# Replacements in an antibody Fv against a bacterial cytoplasmic protein

The target is a cytoplasmic protein, or possibly one domain of it, from the Bacteroidota/Chlorobiota group.

Target sequence: MDKQILIDLVTKRMPFGKYKGKLLCDIPEHYLVWMHGQGFPEGKLGMWLHTLYEIRLNGLEDILRELRRNY

The binder is an antibody Fv, with residues numbered sequentially along its heavy and light chains.

Starting design: VH: QVQLVQSGAEVKKPGSSVKVSCKASGGDFDGSVFSWVRQAPGQGLEYLGEVDPGLDDINYNKKFKGRVTITADKSTSTAYMELSSLRSEDTAVYYCARILYSDGGKLLYPFYWGQGTMVTVSS VL: DVVMTQSPLSLPVTLGQPASISCRSSQSLVTRSGFNHLNWFQQRPGQSPRRLIYKATNRDSGVPDRFSGSGSGTDFTLKISRVEAEDVGVYYCMQRTHSPSTFGQGTKLEIK

Predicted complex (target, then binder):
Amino acid sequence: MDKQILIDLVTKRMPFGKYKGKLLCDIPEHYLVWMHGQGFPEGKLGMWLHTLYEIRLNGLEDILRELRRNY
Amino acid sequence: QVQLVQSGAEVKKPGSSVKVSCKASGGDFDGSVFSWVRQAPGQGLEYLGEVDPGLDDINYNKKFKGRVTITADKSTSTAYMELSSLRSEDTAVYYCARILYSDGGKLLYPFYWGQGTMVTVSS
Amino acid sequence: DVVMTQSPLSLPVTLGQPASISCRSSQSLVTRSGFNHLNWFQQRPGQSPRRLIYKATNRDSGVPDRFSGSGSGTDFTLKISRVEAEDVGVYYCMQRTHSPSTFGQGTKLEIK
């Protein structure tokens, strides 16, 4: 997994919707599941949200927690 | 309600630069992606790049090799595209386009176009 | 870059008859979520483009139901069930699954 993508998940903020302004990594899982079912946005935001979804699905949140301490 | 209004037509000499503006009204400026697309006379559509102001994220079509600079100004709700080192083949109508994010009950991503800006490059 | 190839490039159609436009991509447009970010745009003479179809099959708001999109992966089709005079223009497919976004060459629809 590209390290820059992981850094983006802990530094970029959701630009719209119910969780606008939250760090991407802080978006609740139920909202990610909802978005996944309807389709993530086109482009980079969609790639970031899908990557976050996969990290949570695979129980890999510790990677994000470690990076967050540095950013 | 959503409207994209672009700056007026320009006539430029080869080697110079042009900066086209795209003023957005309606919807959340930060909840958008602004794309730039051009169309040479009688030709098809060509993607230049885009900016996501809420993410501070910019992507370019590498065909232009750094001649394109795309920016956004949140305080004026305006996106910009600057093309440098102009050549006659850069003569085209330049469009801004907007994808507006929405999550009200359903994920919707409406797509809007500006009116276009004619840029003519001639000596 | 993903190459988008439209066929035909010129499409003369009798008023009231169906029309079909093909769009093929050099790479699969299916995202990891199973959606195809393939759009269809209509550009009437002298106007800005407007989106007709998104995610390959979904009609945009205000688009007449005589327009439909189909396909997945690399092969996509726009159909007009009964061509009307106002359908004259150029139709473009565009993919947004891969960066940079790319357009097909356009298909010019004319009434013969």

The site on the target takes in a loop from Lys12 to Lys20, a helical stretch from Tyr31 to Gln38, a loop from Gly39 to Gly43, and a helical stretch from Lys44 to Glu54. It mixes nonpolar side chains with charged ones and exposed backbone groups.

All structures and binding effects here are computed rather than measured, and they may be mistaken. Each round makes one or more replacements in the parent, meaning the best design so far, and is compared with it.

## The heavy CDR-H3 and CDR-H1 loops

Round 1 is the entry for heavy Tyr101Thr. Predicted verdict: a greatly impaired binder. In the parent, this CDR-H3 tyrosine lies against target Pro15, Phe16, Pro41 and Leu45, a nonpolar patch well suited to a broad ring. Threonine is probably too short to cover it, though the variant cannot be placed on the target reliably enough to read its contacts. The starting design remains the parent.

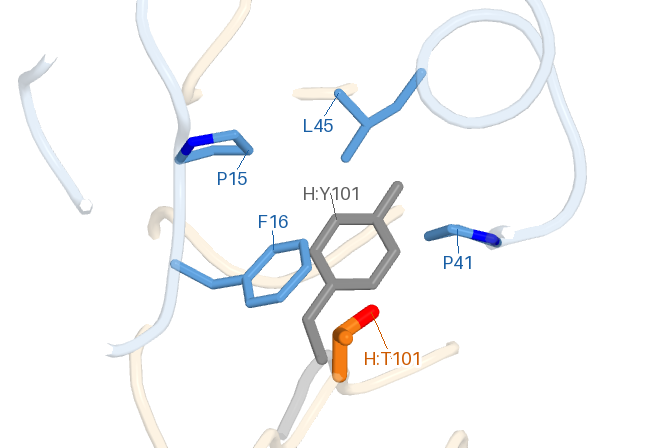
Heavy Tyr101Thr, with the old side chain in gray, the new one in orange, and target Pro15, Phe16, Pro41 and Leu45 in blue. The close-ups each come from a single predicted structure, whose polar contacts are dashed; the description keeps to bonds found in a majority of the models.

In round 2, should the binder carry heavy Asp28Glu + heavy Leu107Asn, its affinity is expected to fall. In CDR-H1, glutamate keeps the aspartate's salt bridge to target Lys20. In CDR-H3, leucine rests against target Trp34, Met35 and Gln38 and hydrogen-bonds to Gln38 through its backbone, whereas asparagine finds no lasting partner. Heavy Asp103 also loses its hold on target Phe16, Gly17 and Lys18. Putting a polar amide on a largely nonpolar surface is the likelier cause, but neither replacement is tested alone. Both are discarded.

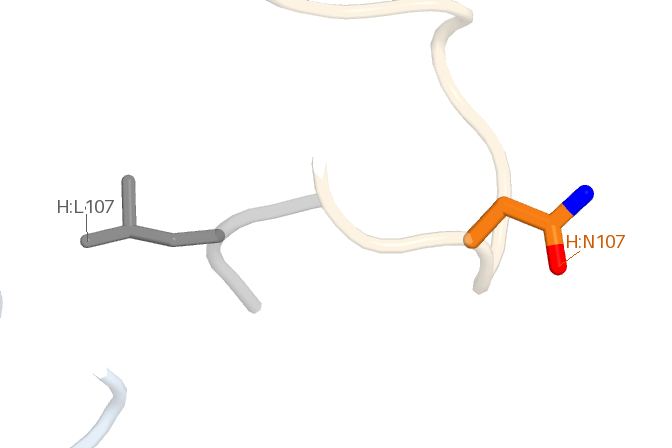
Heavy Leu107Asn, with the old binder laid onto the new pose and no target residue near enough to be drawn.

In round 3, the effect of heavy Leu100Ile + heavy Gly105Lys on predicted binding is strongly favorable. Neither residue at position 100 engages the target consistently. At 105, glycine grazes target Trp34 and Gln38, and lysine grazes only Trp34. Elsewhere in CDR-H3, heavy Asp103 settles against target Tyr31 and leaves Phe16, heavy Leu107 reaches target Pro41, and heavy Tyr101 draws away from target Pro15 and Leu45.

These contacts do not explain so large a gain. Adding a beta-branched residue and removing a flexible glycine may favor a useful loop shape, but the credit cannot be divided. The variant with both replacements becomes the parent.

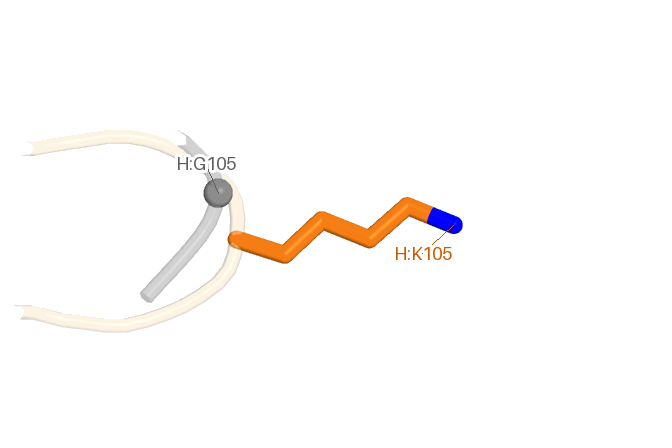
Heavy Gly105Lys, with no target residue near enough to be drawn.

## Light CDR-L1 and the neighboring heavy loop

Round 4 gives the heavy Lys106Pro + light Phe35Tyr variant: a drop, predicted to bind worse. The CDR-H3 lysine only brushes target Trp34 and Gln38, and proline brushes Gln38 alone. Light Phe35 lies over target Gln38 and Gly39, while tyrosine keeps Gly39 and adds hydrogen bonds to the backbone of target His36 and Gly37. Heavy Leu107, meanwhile, loses target Phe16 and Pro41. Proline may distort the loop, or the new hydroxyl may not repay the cost of shedding water. The parent stays.

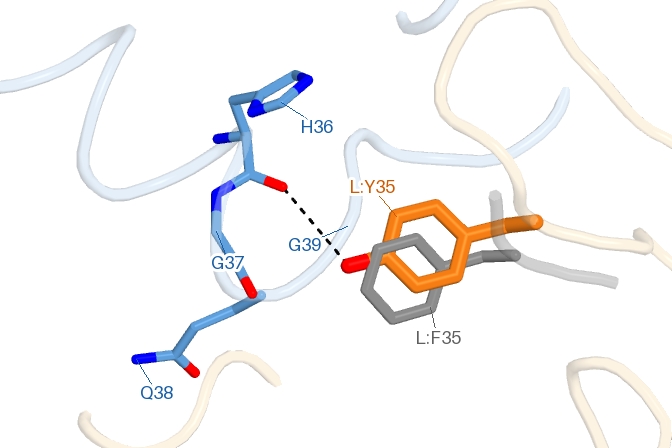
Light Phe35Tyr beside target His36, Gly37, Gln38 and Gly39.

Once light Arg32Leu + light Phe35Tyr is introduced in round 5, the modelled interaction weakens sharply. The arginine lies along a target helix, leaning on His50, hydrogen-bonding to Thr51 and the Met47 backbone, and forming a salt bridge with Glu54. Leucine has no charge or side-chain donor and merely skims His50. Tyrosine again bonds to the target His36 backbone and covers Gly39. The lost polar network looks the likelier cause, although this pair cannot establish that. Neither replacement is kept.

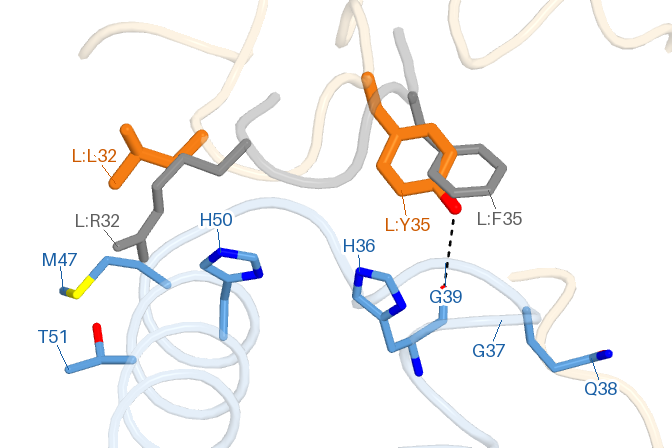
Light Arg32Leu + light Phe35Tyr, with target His36 through Gly39, Met47, His50 and Thr51.

Round 6 is the entry for light Ser33Asp. Predicted verdict: a roughly equivalent binder. Serine hydrogen-bonds to target His50, whereas aspartate sits against target Phe40 and bonds to its backbone. One small polar residue seems to stand in for another by changing partners. With no clear gain, the parent keeps serine.

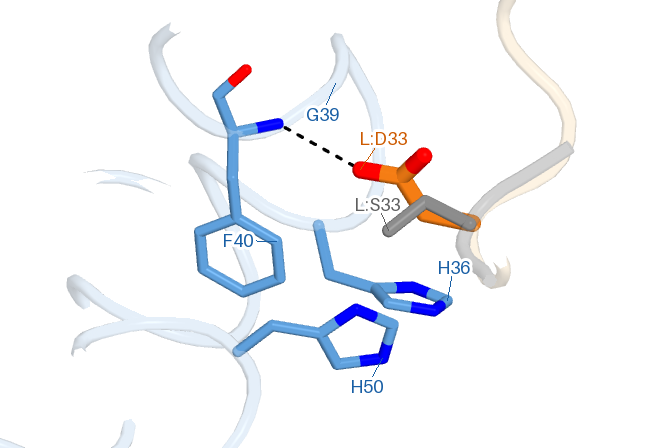
Light Ser33Asp among target His36, Gly39, Phe40 and His50.

## Facing the target's loops

In round 7, should the binder carry heavy Tyr109Arg, its predicted affinity falls steeply. In the current parent, this CDR-H3 tyrosine rests against target Glu42, and arginine turns that contact into a salt bridge. However, heavy Asp103 no longer fits against target Gly17 and Tyr31, and heavy Leu107 loses its backbone hydrogen bond to target Gln38. The ring may help to support the loop, and another positive charge may add little where light Arg96 already pairs with target Glu42. Tyrosine stays.

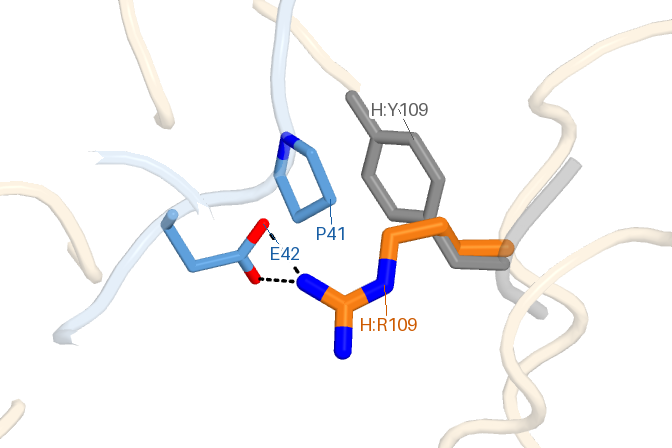
Heavy Tyr109Arg next to target Pro41 and Glu42.

In round 8, the effect of heavy Gly31Ser on computed binding is detrimental. This CDR-H1 glycine makes a backbone-to-backbone hydrogen bond with target Pro15. Serine also bonds to the Pro15 backbone and adds contact with target Phe16, so the contacts offer no clear reason for the loss. Glycine may allow a close approach or a backbone geometry that serine strains. The parent is unchanged.

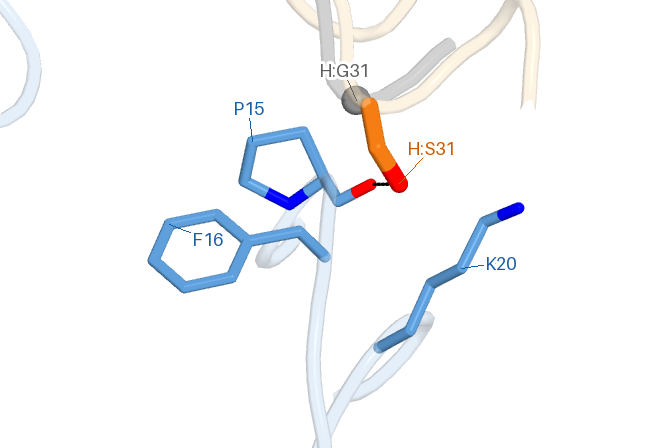
Heavy Gly31Ser with target Pro15, Phe16 and Lys20.

Round 9 gives the heavy Tyr101Val + heavy Lys105Gly variant: one to drop, expected to bind far worse. Tyrosine spans target Phe16 and Pro41, but valine reaches only Phe16, and heavy Leu107 loses target Pro41 too. The restored glycine, like the lysine, only grazes target Trp34. The result agrees with round 1 in suggesting that a short, branched side chain cannot replace the ring, though undoing part of round 3 may contribute.

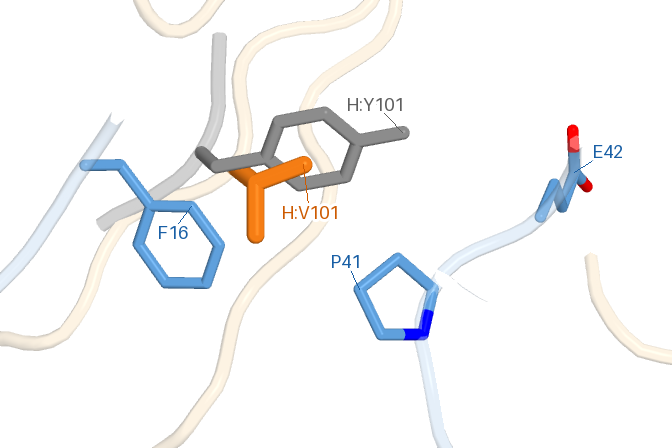
Heavy Tyr101Val with target Phe16, Pro41 and Glu42.

Once light His37Phe is introduced in round 10, the predicted interaction weakens. Both rings lie against target Glu42 from CDR-L1, so the direct contact does not distinguish them. A polar imidazole is plausibly a better neighbor for a carboxylate than a larger, nonpolar phenyl ring. Histidine is retained.

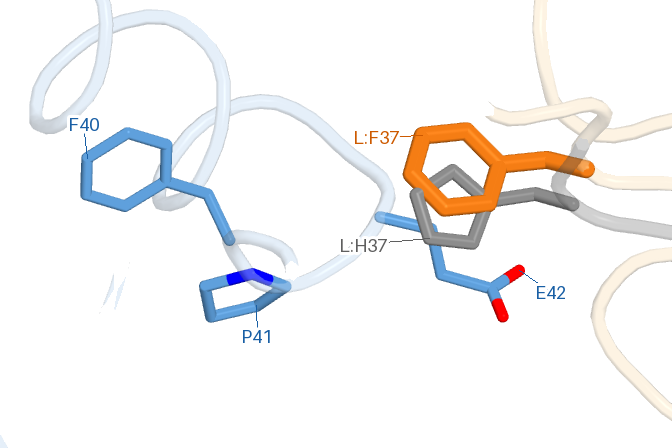
Light His37Phe facing target Phe40, Pro41 and Glu42.

Round 11 is the entry for heavy Asp103Asn. Predicted verdict: a severely impaired binder. This CDR-H3 aspartate nestles among target Gly17, Tyr31 and Trp34, hydrogen-bonding to Tyr31 and the Lys18 backbone. Asparagine loses those bonds and only skims target Phe16 and Gly17. Because the side chains are nearly the same size, chemistry is the probable cause: a carboxylate accepts hydrogen bonds on both oxygens, while the amide swaps one for a donor and removes the charge. Aspartate stays.

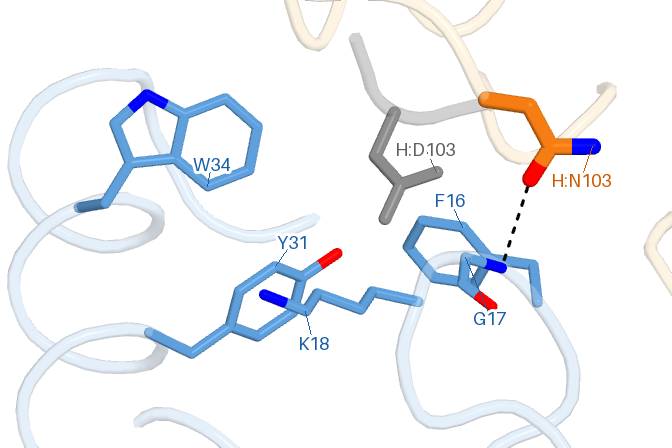
Heavy Asp103Asn among target Phe16, Gly17, Lys18, Tyr31 and Trp34.

## Along the target helix from Lys44 to Glu54

In round 12, should the binder carry light Arg32Leu alone, its affinity is expected to fall a long way. Leucine lies against target His50 but cannot reproduce the arginine's hydrogen bonds to target Met47 and Thr51 or its salt bridge to Glu54. This replacement is therefore enough for a large loss like that of round 5, and nonpolar contact seems a poor substitute here. The parent keeps arginine.

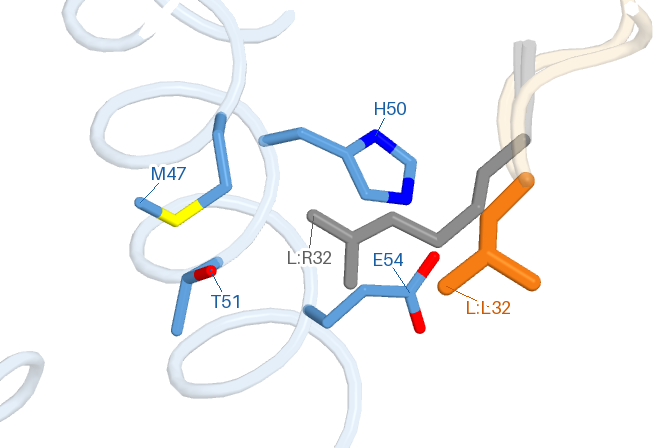
Light Arg32Leu against target Met47, His50, Thr51 and Glu54.

In round 13, the effect of heavy Gly104Asp + light Arg32Glu on predicted binding is unfavorable. The CDR-H3 glycine lightly touches target Trp34, while aspartate has no regular partner. On the light chain, glutamate gives up target Met47, Thr51 and Glu54 but stays against His50 and hydrogen-bonds to it. That bond might explain why the loss is milder than with leucine despite the reversed charge, although the heavy replacement clouds the comparison. Neither is carried forward.

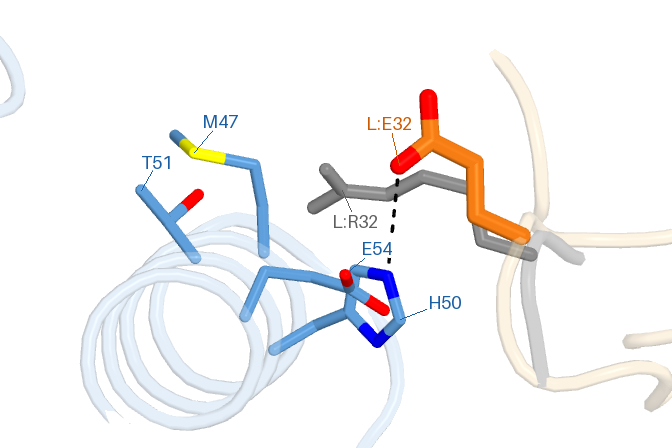
Light Arg32Glu against target Met47, His50, Thr51 and Glu54.

Round 14 gives the heavy Leu55Thr + light Ser33Asp variant: a drop, with weaker modelled binding. The CDR-H2 leucine covers target Pro15, Leu45 and Trp48, and its backbone hydrogen-bonds to target Lys12. Threonine retains only Leu45 and Trp48. Light Asp33 again trades the hydrogen bond to target His50 for one to the Phe40 backbone, this time resting on both residues. Since that replacement is about neutral alone, the smaller, more polar threonine probably accounts for the loss.

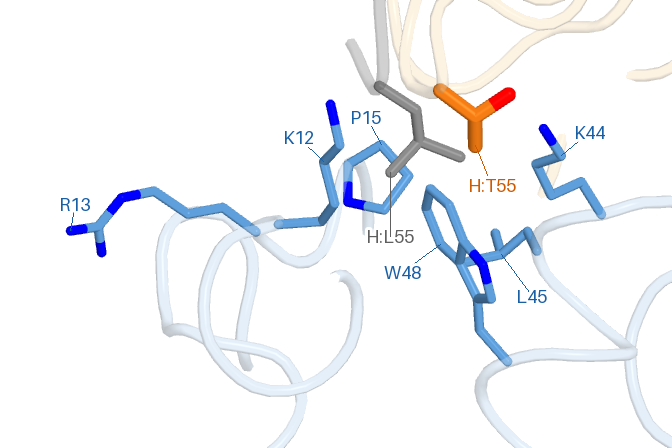
Heavy Leu55Thr with target Lys12, Arg13, Pro15, Lys44, Leu45 and Trp48.

Once heavy Asp52Phe is introduced in round 15, the predicted interaction strengthens. This CDR-H2 aspartate has no persistent contact with the target, whereas phenylalanine reaches target Pro15 and Leu45. These are the nonpolar residues that heavy Tyr101 leaves in round 3, so the new ring plausibly fills available space. The gain comes even though heavy Leu107 loses target Trp34 and Met35. The replacement is kept.

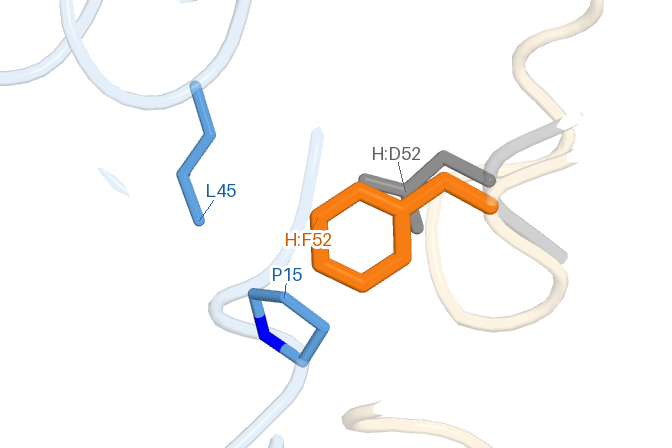
Heavy Asp52Phe beside target Pro15 and Leu45.

## The whole interface

The best design carries heavy Asp52Phe + heavy Leu100Ile + heavy Gly105Lys, with the light chain unchanged. It is predicted to bind far better than the start, and its interface is modelled with confidence.

Final design: VH: QVQLVQSGAEVKKPGSSVKVSCKASGGDFDGSVFSWVRQAPGQGLEYLGEVFPGLDDINYNKKFKGRVTITADKSTSTAYMELSSLRSEDTAVYYCARIIYSDGKKLLYPFYWGQGTMVTVSS VL: DVVMTQSPLSLPVTLGQPASISCRSSQSLVTRSGFNHLNWFQQRPGQSPRRLIYKATNRDSGVPDRFSGSGSGTDFTLKISRVEAEDVGVYYCMQRTHSPSTFGQGTKLEIK

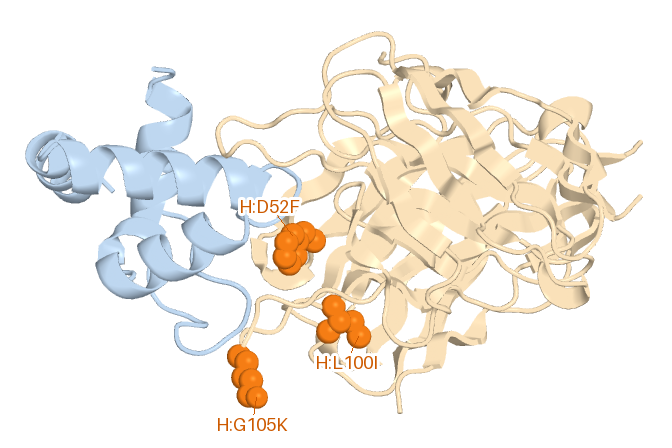
The final complex, with the target in pale blue, the binder in pale orange, and the side chains that differ from the start as orange spheres.

The predictions favor generous nonpolar cover over target Pro15, Phe16, Pro41, Leu45 and Trp48. Aromatic rings at heavy 52 and 101 supply it, along with leucines at heavy 55 and 107, where the evidence comes from paired replacements. Around that patch, they favor a carboxylate at heavy 103 for target Tyr31 and the Lys18 backbone, and a long, positive hydrogen-bond donor at light 32 for target Met47, Thr51 and Glu54. Salt bridges to target Lys20, Glu42 and Lys44 complete the interface, though their value is not isolated.

They also favor glycine at heavy 31, tyrosine at heavy 109, histidine at light 37, and heavy Ile100 and Lys105 taken together, while light 33 accepts serine or aspartate. The changes to avoid are shrinking the nonpolar side chains or making them polar, removing the charge of heavy Asp103 or light Arg32, and adding a hydrogen bond or salt bridge at the expense of the existing fit of CDR-H3.